Interviewer: The target is an Rrf2 family transcriptional regulator from Burkholderiales.

Target sequence: MRLADYTDYALRVLLYCARCDDRLVTVAEIAEQQGLAKNHVMKIVADLAHAGLLETVRGRSGGVRLMRPAREIRVGDVVRLGETDLRLTECFDERSNACKLSPECRLRGVFARALHAFFGVLDAITLAELAGVATRQTKTPNEPAPA

Starting minibinder sequence: SKRERRRRLYQVYVQRALFEKYKGSEPEEYVLVTFDAGKFFLYLLRNAKSVKEVKKELKKFLKKLKKKYKGKIPKKLLKIIAKILIKYFKYFLQ

Predicted structure:
């Protein structure tokens, strides 16, 4: 199984921002510390800011920080965001060779169960937990009004 | 665009909410249903202007979903899908 490069880079950027104690970090700092090309980090940061996961602050003392608490960002959310074109489900499509070999698509059902377990694990893990950030005042409610 | 990126995040939220909400009688391919619903939700965010329009399009989608999965989706699950999509559409408009 291989995640898209976008998903990998987005996770690295988000984890770095989570570890930096809610301070502003620059694109240059993120690129250096994560071993990523600066132009890729710029693009990832812009995408995540437009989505509402990061905030950018302009100016000489500006930078990037999480728009949402790290404890509210599930790893599964980031993976779904990076994989919205359903590449993870392409081998389960009716046009897949695996589906064409089984009239009942039993292989598709098996892989669907595996994918279900995959997101079951990832949705249980917050960005805060993965980054190793303190989880004081951590709450895991399903809040009714995400913004 | 900024609005399109926000639509994609809300698509993700709907997929997770569906994934978390239903247990016990989901079809074997339930995760695929959550992705199908997410794709349709993105379509709603791009094209529907009111909850009334959402309900109209949702009726068509639920019929299509039933056919795609050969009637394996329980009626209770279809109602849950509809409720969640309407809920998150309202959140997105805020």
């Amino acid at each position: 199984m291989r995640l898209a490069d976008y998903t990998d880079y987005a996770l690295r950027v988000l984890l770095y921002c989570a570890r930096c104690d809610d301070r502003l970090v620059t694109v240059a700092e993120i690129a250096e510390q994560q071993g990523l090309a600066k132009n890729h980090v710029m693009k990832i940061v812009a995408d995540l800011a437009h989505a509402g996961l990061l905030e950018t602050v302009r100016g000489r003392s500006g930078g990037v920080r999480l728009m949402r608490p790290a404890r509210e960002i599930r790893v599964g959310d980031v993976v779904r965001l990076g994989e919205t074109d359903l590449r993870l489900t392409e081998c389960f499509d009716e046009r897949s060779n695996a589906c064409k070999l089984s009239p009942e698509c039993r292989l598709r059902g098996v892989f669907a169960r595996a994918l279900h377990a995959f997101f079951g694990v990832l949705d249980a893990i917050t960005l805060a937990e993965l980054a190793g950030v303190a989880t004081r005042q951590t709450k895991t409610p399903n809040e009714p009004a995400p913004a | 665009s900024k609005r399109e990126r926000r639509r994609r995040l809300y698509q993700v939220y709907v997929q997770r909410a569906l994934f978390e909400k239903y247990k016990g009688s989901e079809p074997e391919e339930y995760v695929l249903v959550t992705f199908d619903a997410g794709k349709f939700f993105l379509y709603l965010l791009r094209n529907a202007k009111s909850v009334k329009e959402v309900k109209k399009e949702l009726k068509k989608f639920l019929k299509k979903l039933k056919k795609k999965y050969k009637g394996k989706i329980p009626k209770k699950l279809l109602k849950i899908i509809a409720k969640i999509l309407i809920k998150y559409f309202k959140y997105f408009l805020q």

Designer: Every structure and every gain, loss or tie discussed here is computed, not measured.

Interviewer: What do Val12Ala and Leu32Tyr do to the binder?

Designer: Val12, in helix 1, touches target Asp77, Arg80 and Leu81; Leu32, in helix 2, touches target Thr89, Phe92, Arg108 and Ala112. The mutant is predicted to bind better and becomes the reference for further substitutions. Ala12 lets go of Leu81, while Tyr32 hydrogen-bonds to the backbone of Arg108 and Ala112. Those bonds may help, though neither substitution is tested alone.

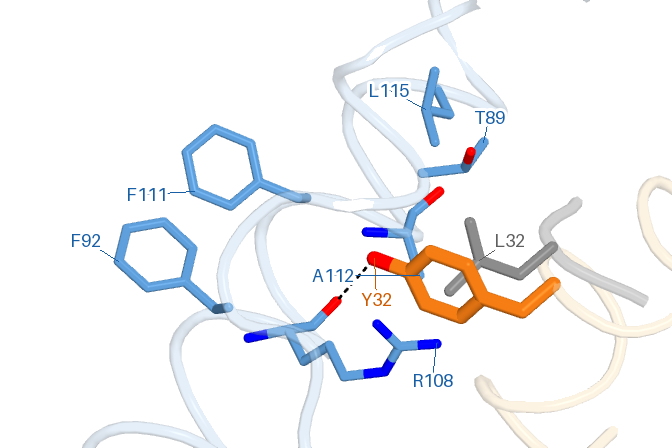
Leu32Tyr near target Arg108 and Ala112, with the old side chain gray, the new one orange and target residues blue. Each close-up shows one of several predicted models, with close polar atoms joined by dashes; the text goes by what most predictions agree on, which may be fewer bonds.

Interviewer: What about Gln15Asn with Glu20Leu?

Designer: In helix 1, Gln15 rests against target Arg80, and Glu20 has no lasting partner. Predicted binding is about the same, so the reference stays. Asn15 keeps Arg80, and Leu20 reaches target Pro141 and Glu143, loop contacts that apparently add little.

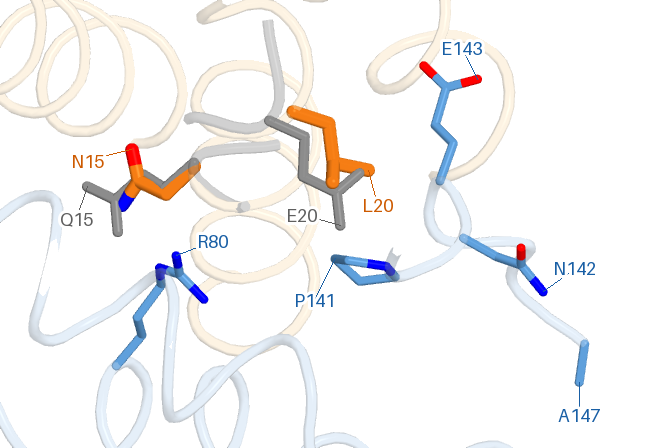
Gln15Asn and Glu20Leu with target Arg80, Pro141 and Glu143.

Interviewer: And Arg3Lys with Arg5Met?

Designer: Early in helix 1, Arg3 has no stable contact, while Arg5 lies against target Asp47, His50 and Ala51, salt-bridging to Asp47. This mutant is predicted to bind better, and both substitutions are kept. Met5 loses the bridge but retains those neighbors and adds target Leu81. A flexible, nonpolar side chain probably suits this partly hydrophobic patch.

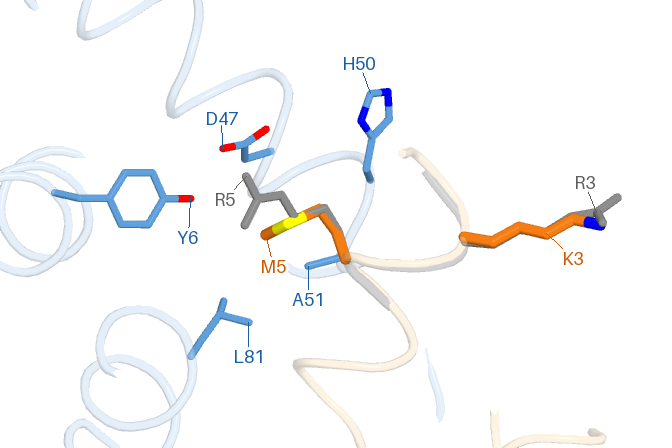
Arg3Lys and Arg5Met with target Asp47, His50, Ala51 and Leu81.

Interviewer: How do Ala12Ile and Tyr22Phe fare?

Designer: Ala12 touches target Asp77 and Arg80; Tyr22, further along helix 1, contacts target His116 and bonds to it through its own backbone. The pair is predicted to bind worse. The binder shifts, Ile12 reaches target Leu81 as binder Met5 loses it, and Phe22 disengages. A branched residue at 12 may crowd the interface, but position 22 could also be responsible.

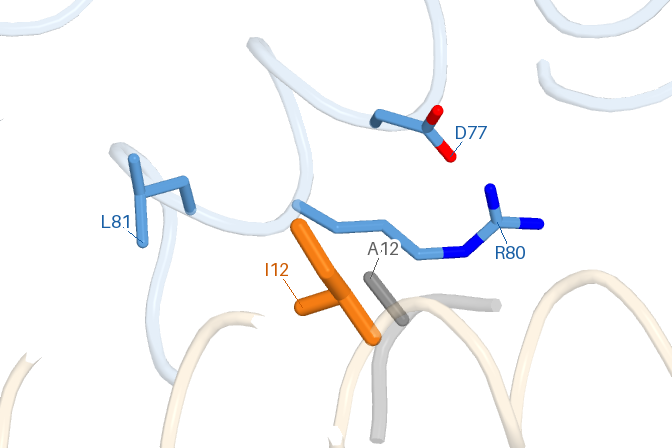
Ala12Ile with target Asp77, Arg80 and Leu81.

Interviewer: What happens with Phe19Arg and Tyr32Asp?

Designer: Phe19, in helix 1, sits against target Leu115, His116 and Phe119; Tyr32 bonds to the target backbone and also touches target Phe92 and Leu115. Predicted binding is essentially unchanged, and the reference stands. In a shifted pose, Asp32 only grazes target Ala112, while Arg19 forms a salt bridge with target Asp123. That gain may offset losing the tyrosine.

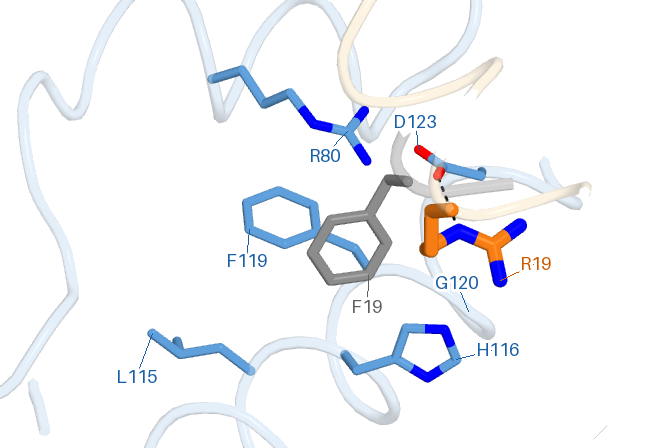
Phe19Arg with target His116, Phe119 and Asp123.

Interviewer: And Tyr10Gly with Arg16Lys?

Designer: Both are in helix 1. Tyr10 touches target Pro146 and bonds to the backbone of target Ala147. Arg16 salt-bridges to target Asp77 and contacts the target's Arg74, Arg80, Asp123 and Pro144. The mutant is predicted to bind worse. The binder moves, Gly10 loses contact, and Lys16 keeps the bridge but touches only Asp77 and Arg80. Charge alone may not replace arginine's broad reach, and glycine may loosen the helix.

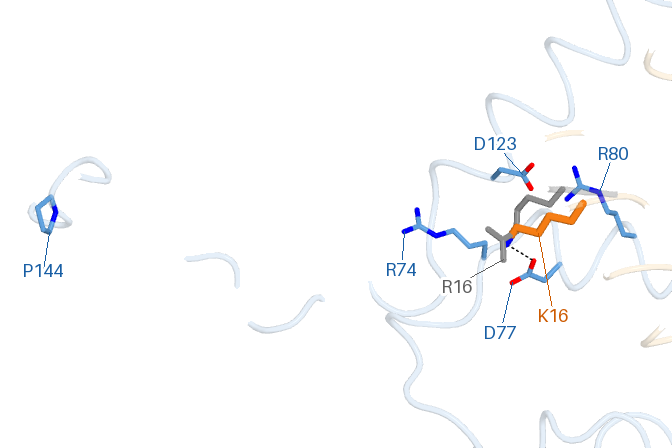
Arg16Lys with target Asp77, Arg80, Asp123 and Pro144.

Interviewer: What of Lys2Tyr and Arg6Ile?

Designer: Near the start of helix 1, Lys2 leans on target His50, and Arg6 brushes target His50 and Ala51. This mutant is predicted to bind far worse. It cannot be placed reliably on the target, so contacts offer no explanation.

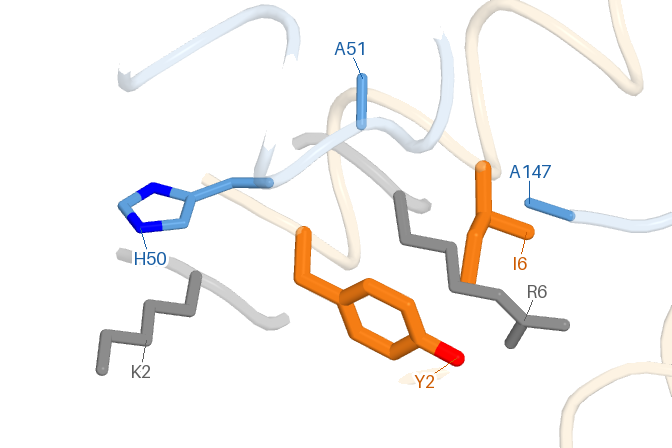
Lys2Tyr and Arg6Ile overlaid on the reference pose, with target His50 and Ala51.

Interviewer: What about Met5Arg, Ala12Ile, Gly71Asn and Tyr88His together?

Designer: Met5 touches target Asp47, His50, Ala51 and Leu81, and Ala12 meets target Asp77 and Arg80. Gly71, in a loop, has no steady partner; Tyr88, in helix 4, skims target Glu143 and Pro144. The combination is predicted to bind far worse. The pose changes: Arg5 leaves Asp47 and Leu81 and bonds to the backbone of target Ala49, while Ile12 trades Arg80 for Leu81. His88 meets target Pro146, and Asn71 stays free. This fits a preference for Met5 and Ala12 without isolating either.

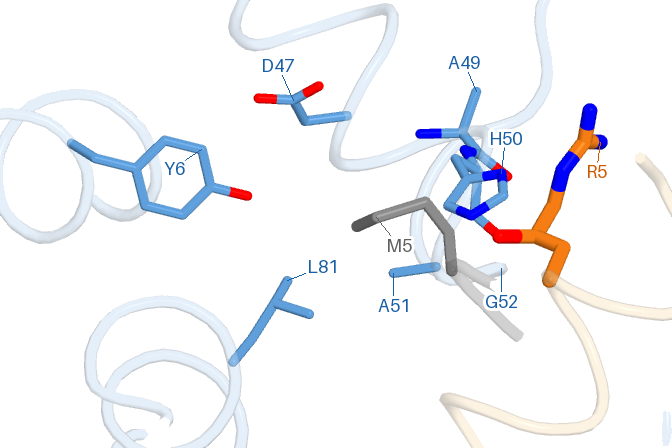
Met5Arg with target Asp47, Ala49, His50 and Leu81.

Interviewer: And Gln15Glu, Tyr22Leu, Pro27Asn and Tyr30Ile?

Designer: Gln15 touches target Arg80, and Tyr22 target His116. Pro27, in a loop, and Tyr30, in helix 2, lack lasting contacts. Predicted to bind better, this mutant becomes the reference with all four substitutions. Glu15 forms a salt bridge with Arg80, while the other three have no steady partners. Binder Lys23 now supplies a backbone bond to His116, and binder Glu29 pairs with target Arg108. Matching the target's positive charges plausibly helps, though no substitution can be singled out.

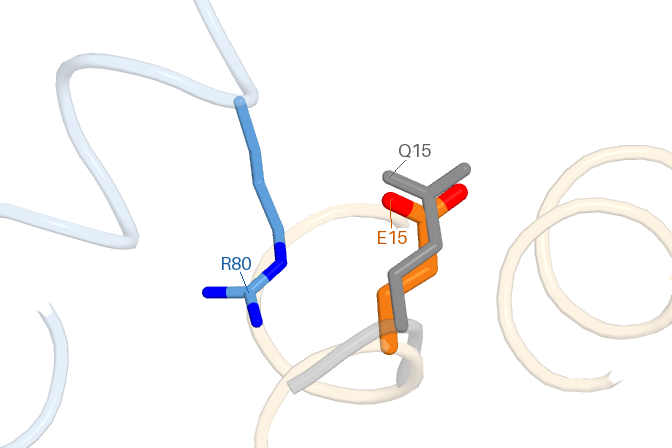
Gln15Glu with target Arg80.

Interviewer: How do Arg8Tyr and Lys68Leu compare?

Designer: Arg8, in helix 1, grazes target Leu81 and Thr84; Lys68, in helix 3, touches target Glu94. The mutant is predicted to bind worse. Tyr8 only brushes Leu81, and Leu68 leaves Glu94 for a faint contact with target Arg95. Removing positive charge beside a glutamate may be costly.

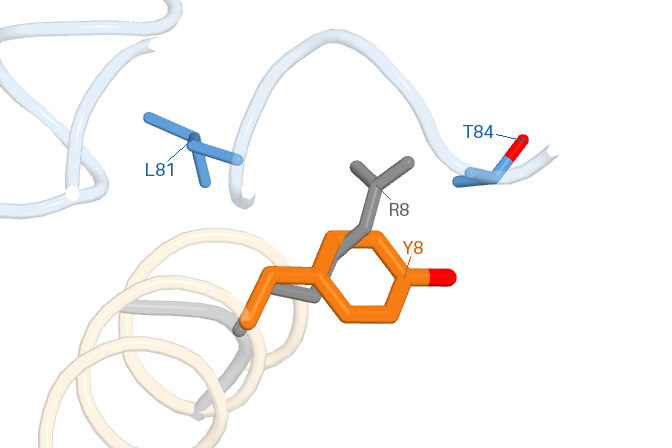
Arg8Tyr with target Leu81 and Thr84.

Interviewer: What about Lys2Tyr with Arg16Ile?

Designer: Lys2 touches target His50, while Arg16 bridges to target Asp77 and now hydrogen-bonds to target Asn142. This pair is predicted to bind far worse, and no dependable pose emerges. Isoleucine cannot make those polar interactions, but both mutants carrying Lys2Tyr fare badly, so the cause is unresolved.

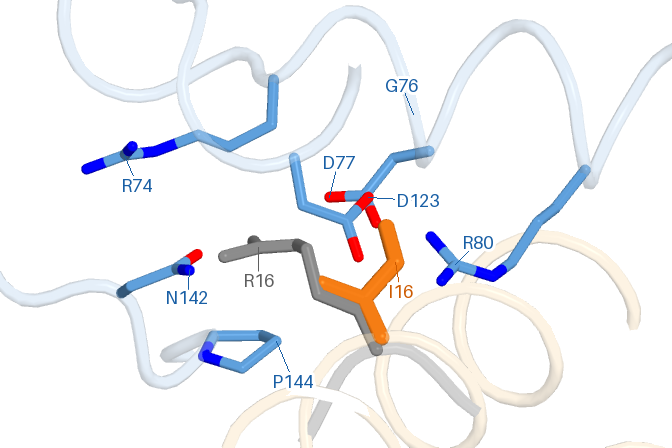
Arg16Ile overlaid on the reference pose, with target Asp77 and Asn142.

Interviewer: And Met5Gln with Tyr32His?

Designer: Met5 covers the patch including target Leu81, and Tyr32 bonds to the backbone of target Arg108 and Ala112. The resulting mutant is predicted to bind far worse. Gln5 loses Leu81; His32 hydrogen-bonds to Arg108 but loses Ala112. Added polarity at 5 and shorter reach at 32 may weaken two patches at once, without a compensating salt bridge.

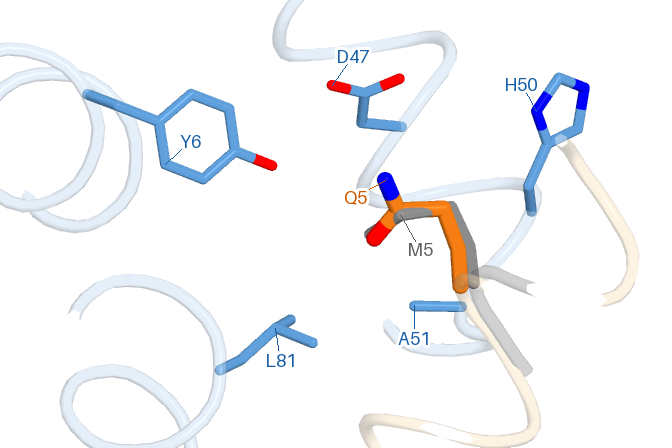
Met5Gln with target Asp47, His50, Ala51 and Leu81.

Interviewer: What do Glu20Lys and Glu29Ala do?

Designer: Glu20 now hydrogen-bonds to target Asn142, and Glu29, in the loop before helix 2, salt-bridges to target Arg108. With these substitutions, the design is predicted to bind worse. Neither new residue holds a contact, and the binder shifts, suggesting that one or both glutamates help position it.

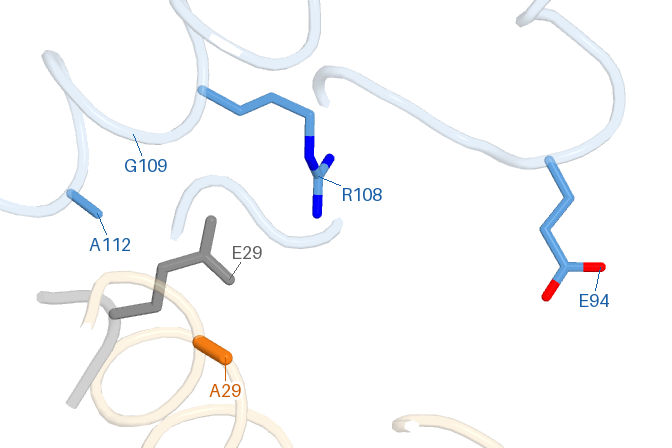
Glu29Ala with target Arg108, Gly109 and Ala112.

Interviewer: How about Phe19Tyr with Lys68Leu?

Designer: Phe19 lies against target His116, Phe119 and Gly120, and Lys68 against target Glu94. The mutant is predicted to bind worse. Tyr19 gains hydrogen bonds to His116 but loses Gly120, and binder Lys23 loses its bond to His116. Leu68 moves to target Phe92. Since both mutants with Lys68Leu decline, the tyrosine may not be to blame.

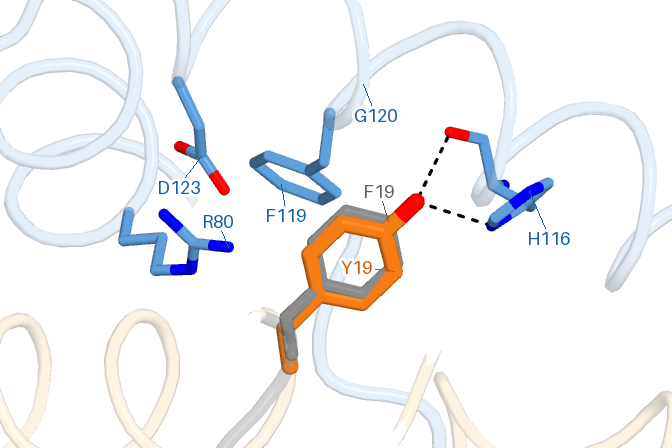
Phe19Tyr with target His116, Phe119 and Gly120.

Interviewer: And Arg16Asn, Ala17Arg, Tyr32Asn and Tyr91Pro?

Designer: Arg16 engages target Asp77 and Asn142, neighboring Ala17 touches target Pro144, Tyr32 holds target Arg108 and Ala112, and Tyr91, in helix 4, meets target Pro146. This combination is predicted to bind far worse. No trustworthy pose is available to explain it, though several contact sites change together and proline could disrupt helix 4.

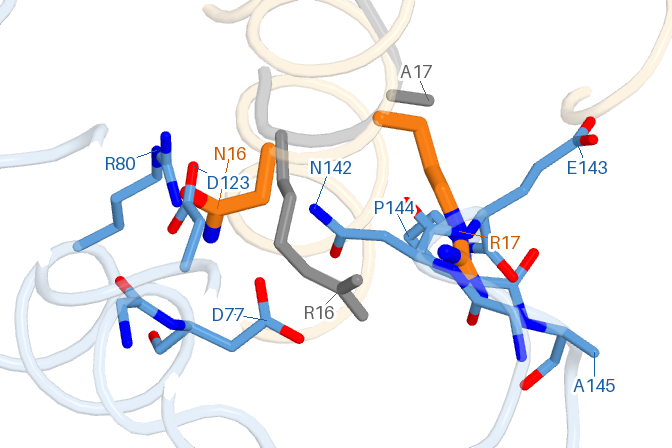
Arg16Asn and Ala17Arg overlaid on the reference pose, with target Asp77, Asn142 and Pro144.

Interviewer: Which design is best overall?

Designer: The one carrying Arg3Lys, Arg5Met, Val12Ala, Gln15Glu, Tyr22Leu, Pro27Asn, Tyr30Ile and Leu32Tyr. It is predicted to bind far better than the start, with a confidently modelled interface.

Its sequence: SKKEMRRRLYQAYVERALFEKLKGSENEEIVYVTFDAGKFFLYLLRNAKSVKEVKKELKKFLKKLKKKYKGKIPKKLLKIIAKILIKYFKYFLQ

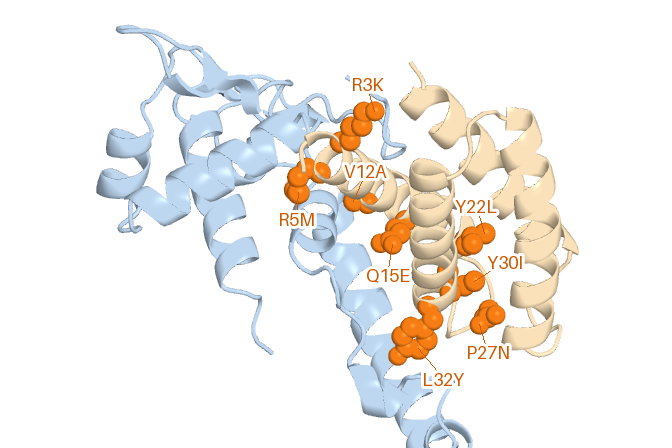
The final complex, with the target pale blue, the binder pale orange and side chains that differ from the start as orange spheres.

Interviewer: What does this target want from a binder?

Designer: The predictions favor an interface carried mainly by helices 1 and 2, although each preference is inferred from combined substitutions. In helix 1, they favor nonpolar methionine at 5 reaching target Leu81, small alanine at 12, glutamate at 15 facing target Arg80, and arginine at 16 pairing with target Asp77. Phenylalanine at 19 suits target His116 and Phe119, and tyrosine at 32 reaches the target backbone at Arg108 and Ala112, though arginine at 19 with aspartate at 32 does about as well.

Around that core, they favor keeping glutamates at 20 and 29 for target Asn142 and Arg108, and lysine at 68 beside target Glu94. They disfavor mutants with polar or charged residues at 5, branched residues at 12, replacements for Arg16, tyrosine at 2, or glycine or proline in place of the helical tyrosines that touch the target's tail.